# Substitutions at a minibinder's interface with a Rhodococcus SH3b protein

The target is an SH3b domain-containing protein from Rhodococcus.

Target sequence: MPAAFADPVDPDPFGYKDRTSDFVMPLDPGVFGVNAGKPIILSPYGTSRTIECASFHGQSWCRQFDHVGNEHELYQVKIPTGSTEWDYRGVWIYNPF

Starting minibinder sequence: DEDEDLEPLRTIRDQLRALISYAERQAARAAAAGDTDAEAKLRQQIRTWRRILAKIERKIAEREARARLNN

Structure prediction before any mutation:
Amino acid sequence: MPAAFADPVDPDPFGYKDRTSDFVMPLDPGVFGVNAGKPIILSPYGTSRTIECASFHGQSWCRQFDHVGNEHELYQVKIPTGSTEWDYRGVWIYNPF
Amino acid sequence: DEDEDLEPLRTIRDQLRALISYAERQAARAAAAGDTDAEAKLRQQIRTWRRILAKIERKIAEREARARLNN
């Protein structure tokens, strides 16, 4: 590449932004209360390691850095919270095993 | 060394237990509202997470039993 840009399914560092403060852990106080609007992170690091996300055309990609600085893609599970397809809460999962 | 291995497993176990409980509450809400599609998706997800949780709990129990023998 030459080219400085990756295709949309392989986002480059240019498009990722630090979103760590937007996440809550499943055991955080207020996770189902005052912070119910925030996505949940399921990770051995919780929110102690940087979580970055990129968005493009209504799709989102998130990754978390491990203790040595390597990035790991997160997998999203959508938990229904109401009767419409827009009523869900995102759960982002670091390789669960 | 073994304590390090056990701590991440306990962390994920506790987080996964909380998520399963949350999903169970959402499934009950969906059932009460007659939303059978949402309920089915949630129960499938809960079933998957319970299997993973059972694996984690067995690993934790094995390591805790090992630690007790070394005391």

All structures and binding outcomes here are predicted from computed models of the complex, not measured.

## The binder's loop and second helix

Step 1 makes the substitution D35N in the loop between the binder's helices, where the aspartate grazes target G82 and S83. The variant is predicted to bind more tightly and becomes the baseline. N35 only brushes target G82, and binder Q15 loses a hydrogen bond to the backbone of target S43. Removing a negative charge may help, but the contacts do not explain the gain.

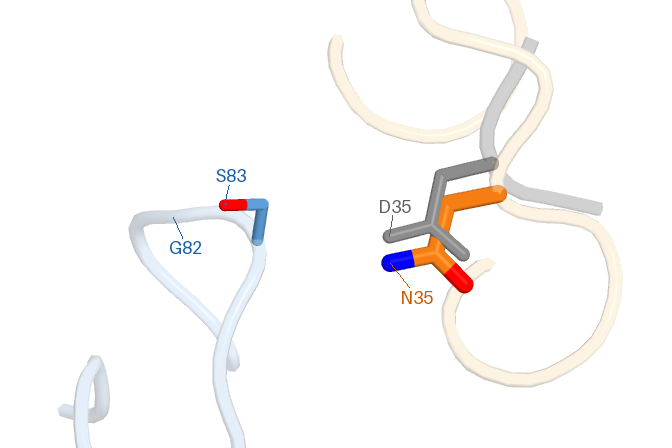
D35N beside target G82 and S83, with the old side chain in gray, the new one in orange and target residues in blue. Each close-up shows one of several predicted models, with close polar atoms joined by dashes; a bond that most other predictions lack is treated as absent in the text.

Step 2 introduces Q44E in helix 2, at a glutamine with no lasting target contact. Predicted binding is essentially unchanged, and the baseline stays. The glutamate also sits clear of the target, which probably explains why its charge matters little.

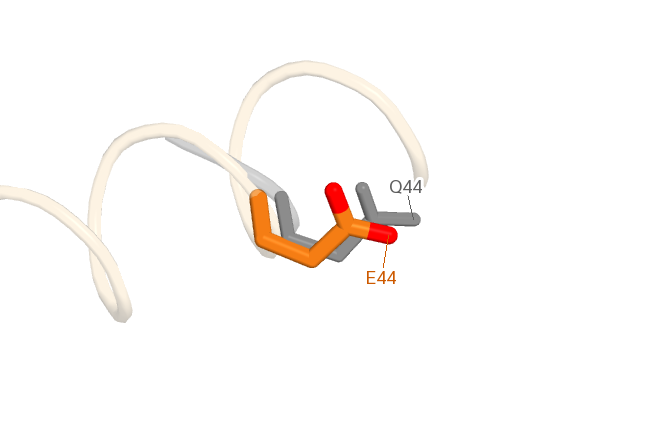
Q44E, with no target residue near enough to draw.

## The helical faces against the target

Step 3 combines Q15F/Y22S in helix 1. Binder Q15 lies against target P26, L27 and L42, and binder Y22 against target F32 and I79. The pair is expected to reduce affinity greatly and is dropped. The binder adopts another pose, with F15 meeting target L42, I79 and V91 and S22 making no stable contact. Losing the tyrosine ring from a hydrophobic surface is a plausible cost, though either substitution could be responsible.

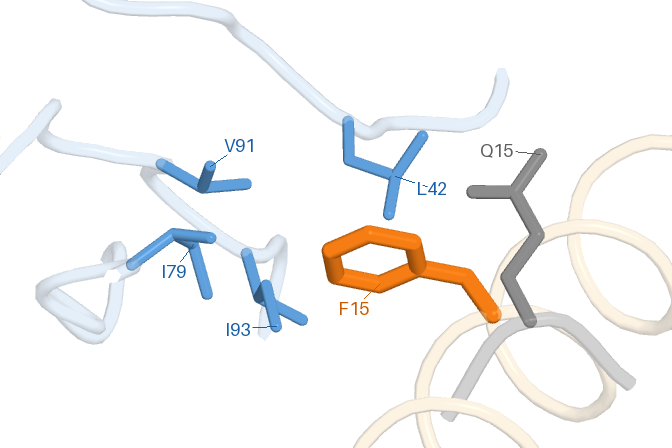
Q15F near target L42, I79, V91 and I93, with the old binder overlaid on the new pose.

Step 4 tests I12N/A38V. Binder I12 in helix 1 touches target S43 and P44, while binder A38 in helix 2 rests on target P80. This variant ranks far worse and cannot be placed reliably on the target. Asparagine may give up useful nonpolar contact, or the branched valine may crowd the proline.

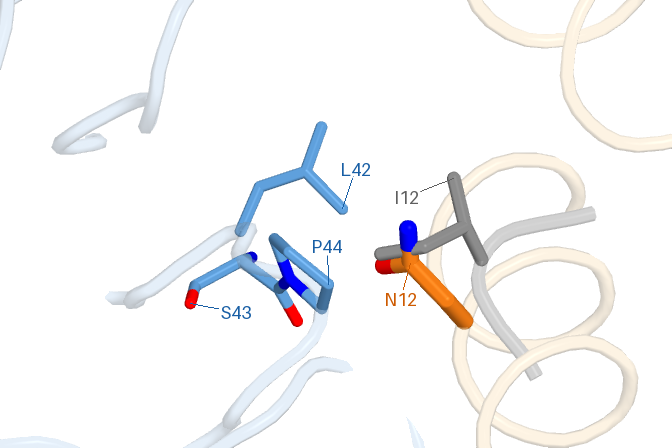
I12N with target L42, S43 and P44.

In step 5, A18M/A38L enlarges two binder alanines: A18, which skims target P26, L27 and F32 from helix 1, and A38, against target P80. Predicted binding is sharply reduced. The modelled arrangement is too uncertain to assign new contacts, and added bulk at either site could be the cause.

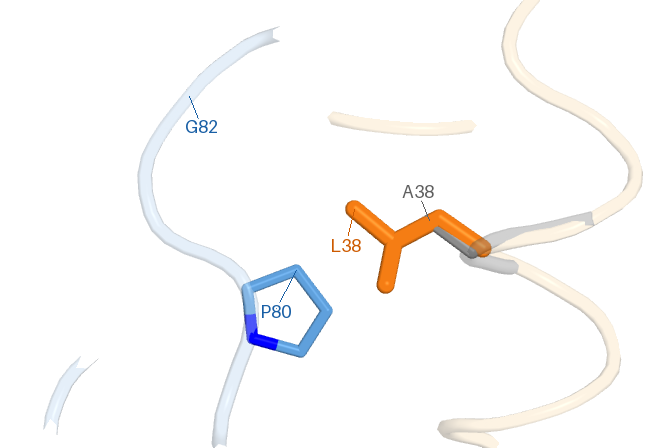
A38L near target P80 and G82, with the variant overlaid on the earlier design's pose.

Step 6 makes L19I/A38Q. Binder L19 in helix 1 nestles among target P26, I40, L42 and V91, and binder A38 again starts against target P80. The variant ranks about level with the baseline and is not adopted. In a changed pose, I19 meets target P26 and F32, while Q38 has no persistent partner. The rearrangement may accommodate both side chains, so a larger residue at position 38 is not always penalized.

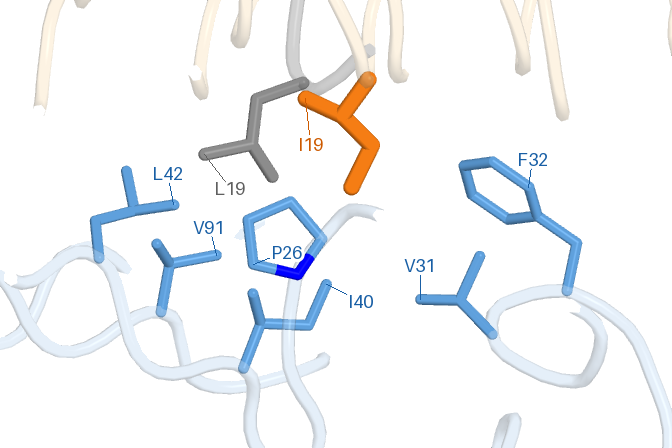
L19I among target P26, V31, F32, I40, L42 and V91.

Step 7 introduces A18P/I56K. Binder A18 lightly touches target P26, L27 and F32, and binder I56 in helix 2 leans on target F97. The design is predicted to bind much more weakly. Its pose shifts, bringing P18 against target L27 and leaving K56 just within reach of target I93. Proline may distort helix 1, and lysine may be a poor replacement for a hydrophobic contact, but their effects are not separated.

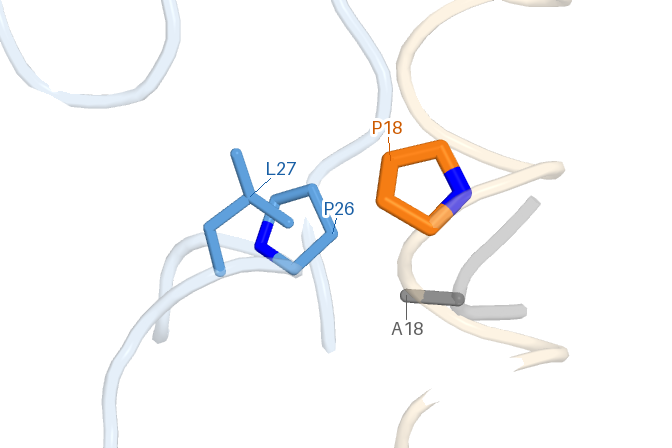
A18P beside target P26 and L27.

## The second helix and the target strand around V77

Step 8 places Q45I/I52P in helix 2, where Q45 contacts target V77 and I52 contacts target F97. Predicted binding is improved, and both substitutions join D35N in the baseline. I45 spans target V77 and I79, whereas P52 has no regular contact. Elsewhere, binder Y22 gains target R89, binder K41 gains target P80, and binder I12 leaves target S43 and P44. Isoleucine probably suits the strand's nonpolar side chains better than glutamine does, although this step alone cannot divide the credit.

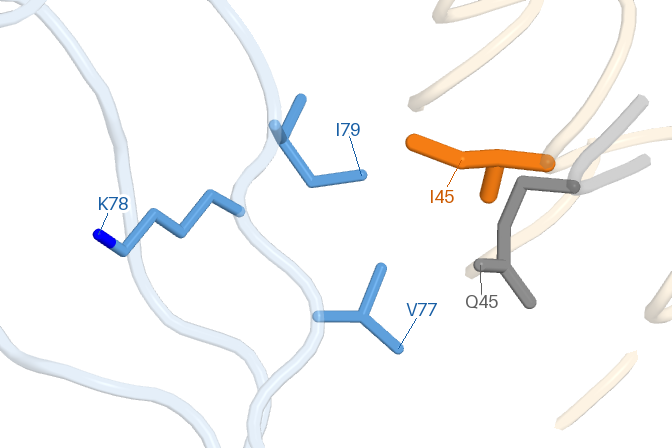
Q45I alongside target V77, K78 and I79.

Step 9 applies I45Q/T48I, replacing the isoleucine over target V77 and I79 and a threonine that does not engage the target. The result ranks worse and is set aside. Q45 retains target V77 but not I79, and binder I48 finds no partner. Reduced hydrophobic coverage of the strand is a likely reason.

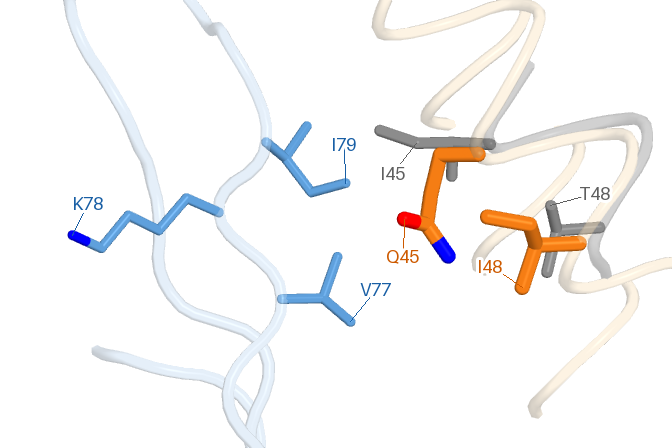
I45Q/T48I with target V77, K78 and I79.

Step 10 tests I45Q/I56F. Binder I45 covers target V77 and I79, while binder I56 has no sustained contact in this baseline. Together the substitutions are predicted to diminish binding severely. No dependable pose emerges, so the loss of isoleucine at 45 is a reasonable suspect, but the phenylalanine's role is unknown.

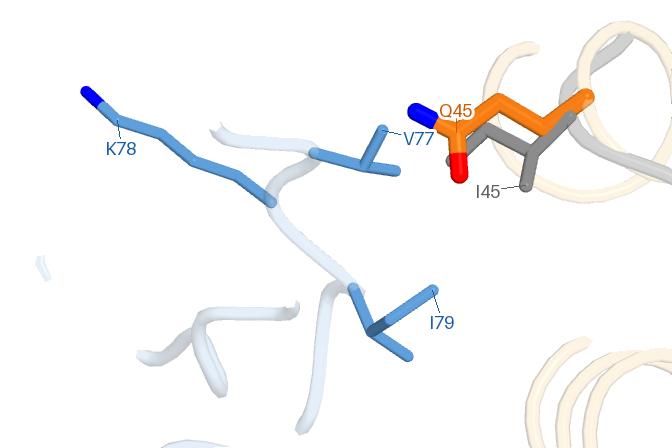
I45Q near target V77, K78 and I79, with the variant superimposed on the earlier design's pose.

## The first helix and the surface around target P80

Step 11 makes P8A/A23L at two helix 1 positions that lack stable target contacts. The variant ranks far worse, and its placement on the target is uncertain. Direct contacts offer no explanation; a change in the shape of the helix or its fit against helix 2 is possible.

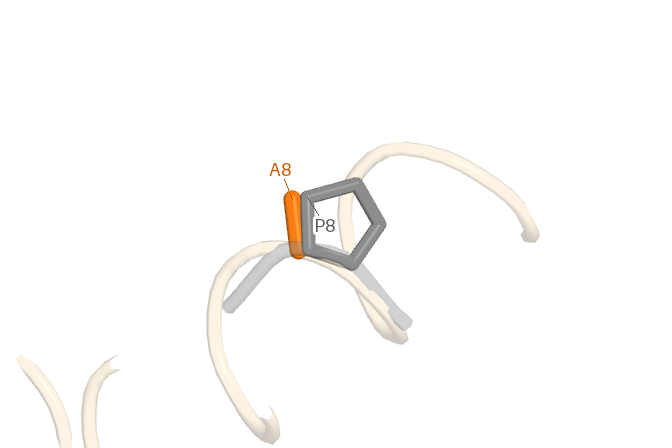
P8A, with the variant overlaid on the earlier design's pose and no target residue close enough to show.

In step 12, R29Q/A38R replaces a helix 1 arginine with no consistent target contact and the alanine against target P80. The combination is expected to reduce affinity substantially. R38 reaches target P80, T81 and G82 and hydrogen-bonds to the backbone of the latter two. However, binder Y22 loses target R89, binder K41 loses target P80, and binder L42 loses target I79. The new bonds may come at the expense of nearby packing, and R29Q may carry its own cost.

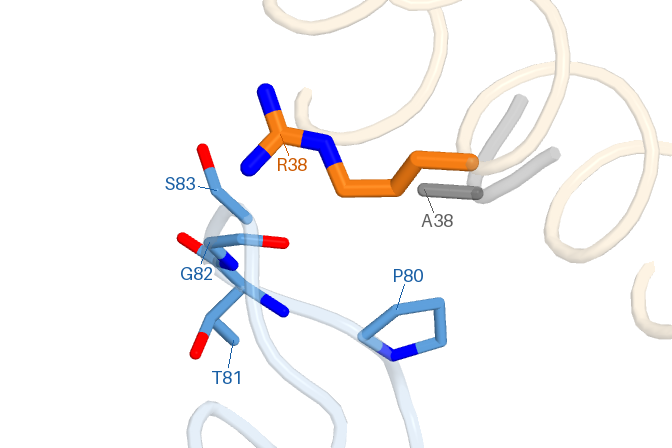
A38R with target P80, T81, G82 and S83.

Step 13 makes I45Q alone, at the helix 2 position covering target V77 and I79. Predicted binding is greatly reduced. Q45 keeps only target V77, and binder W49 loses target V91 and I93. This isolates the value of isoleucine in the baseline, where it probably both covers the strand and helps seat the tryptophan. The milder loss in step 9 suggests that T48I partly compensates, for reasons the contacts do not show.

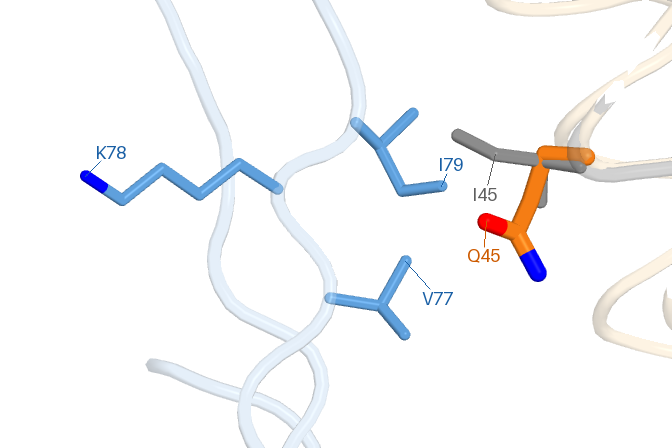
I45Q beside target V77, K78 and I79.

Step 14 introduces I12V in helix 1, where the isoleucine now rests against target F97. The variant is predicted to bind far more weakly. V12 holds no steady contact, and binder K41 separates from target P80. Valine is just one carbon smaller, but it appears too short to reach the aromatic ring.

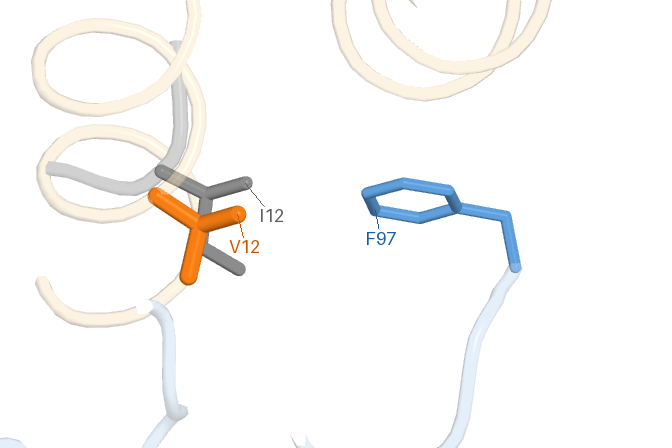
I12V and target F97.

## The first helix and the adjoining loop

Step 15 tests Q26R, at a helix 1 glutamine lying against target I79. The substitution is predicted to diminish binding markedly, and the complex has no well-defined arrangement. A longer, charged side chain may fit poorly beside this hydrophobic residue.

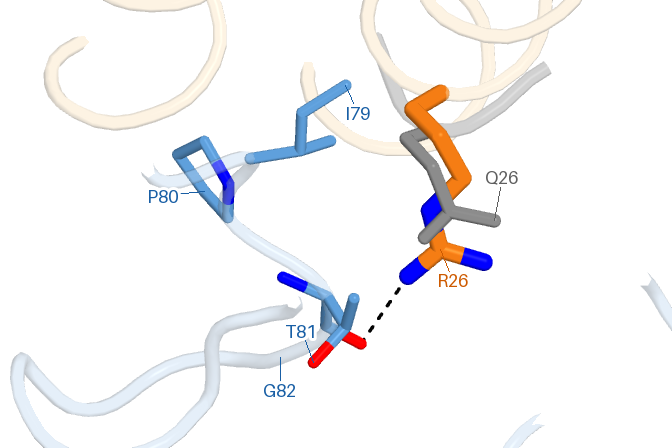
Q26R with target I79, P80, T81 and G82.

Step 16 makes R29F, replacing an arginine that has no persistent partner on the target. This design ranks far worse. F29 has no partner either, but binder I12 moves from target F97 to P44, and binder Q15 regains its hydrogen bond to the backbone of target S43. These distant changes suggest that R29 influences the fit indirectly, which would also agree with step 12.

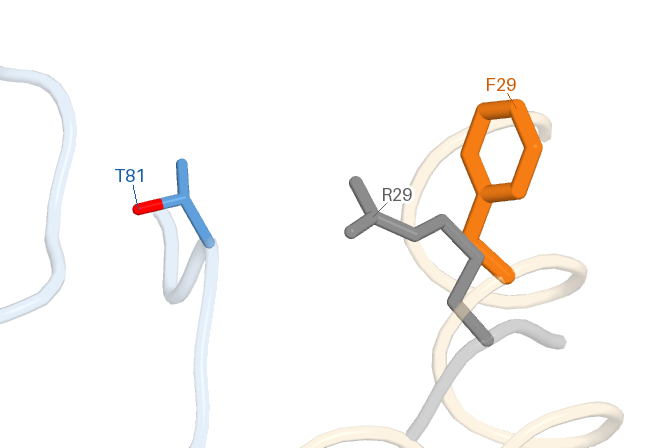
R29F near target T81.

Step 17 combines N35M/A38L. Binder N35 sits in glancing contact with target G82 and S83, and binder A38 abuts target P80. Predicted binding is strongly reduced, with no trustworthy pose from which to read contacts. As in step 5, leucine may crowd the target's proline, but it is never tested alone.

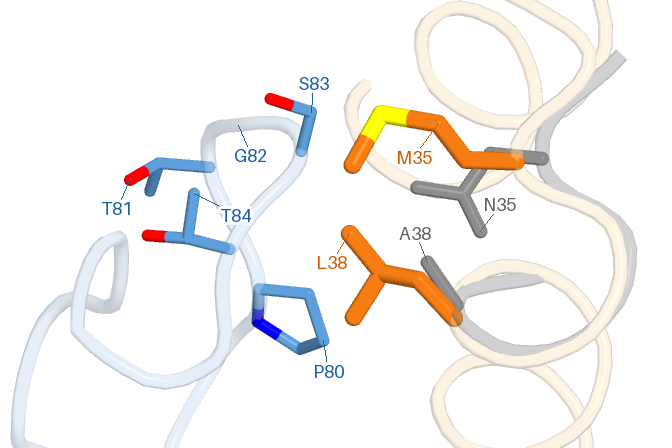
N35M/A38L near target P80, T81, G82, S83 and T84, with the variant superimposed on the earlier design's pose.

Step 18 introduces R10Q at a helix 1 position clear of the target. Predicted binding is about the same, and the baseline is retained. Q10 also stays out of the interface, which likely explains the tolerance. Binder K41 loses target P80, suggesting that this contact is not essential.

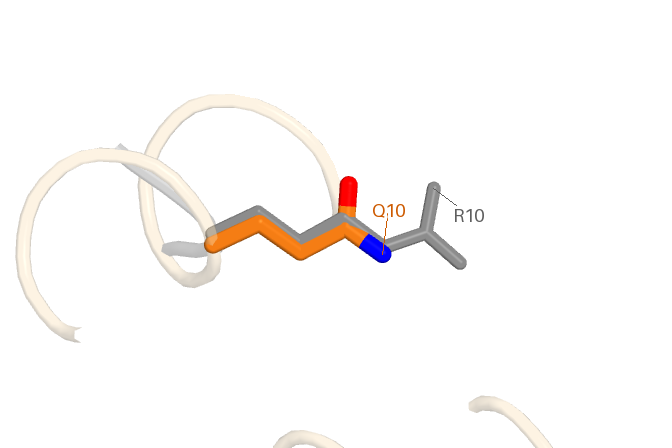
R10Q, with no target residue within drawing range.

## The interface as a whole

The best design is the one from step 8, carrying D35N/Q45I/I52P. It ranks far better than the starting design, and its interface is predicted with confidence.

Final sequence: DEDEDLEPLRTIRDQLRALISYAERQAARAAAAGNTDAEAKLRQIIRTWRRPLAKIERKIAEREARARLNN

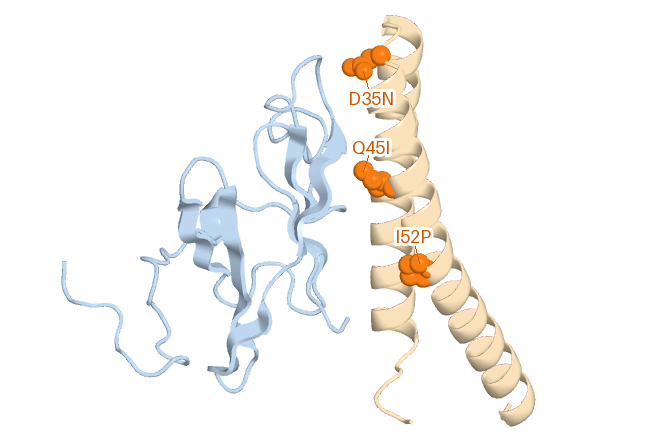
The final complex, with the target in pale blue, the binder in pale orange and side chains that differ from the start as orange spheres.

The predictions favor a binder that covers the target's hydrophobic strands with well-fitted nonpolar side chains. The clearest case is binder position 45, where isoleucine over target V77 and I79 is much preferred to glutamine. Nearby, binder W49 spreads across target V77, I79, V91 and I93, and binder L42 meets target I79 and P80, though neither is tested by substitution.

On helix 1, the predictions favor isoleucine over the shorter valine at position 12, facing target F97, and glutamine over arginine at 26, facing target I79. Aliphatic binder L19 covers target P26, I40, L42 and V91, and aromatic binder Y22 lies against target F32, I79 and R89. Polar binder D14 and Q15 border target L27. The evidence for positions 15, 19 and 22 comes only from paired substitutions, and position 14 is untested.

Around the binder's loop, the predictions favor asparagine over aspartate at 35 and keeping arginine at 29, despite little or no direct contact. Alanine is the safest choice at 38, since no pair containing a larger residue there ranks better. They argue against trimming the hydrophobic contacts at 12 and 45, trading established packing for new hydrogen bonds, and assuming that every residue outside the interface is free to change.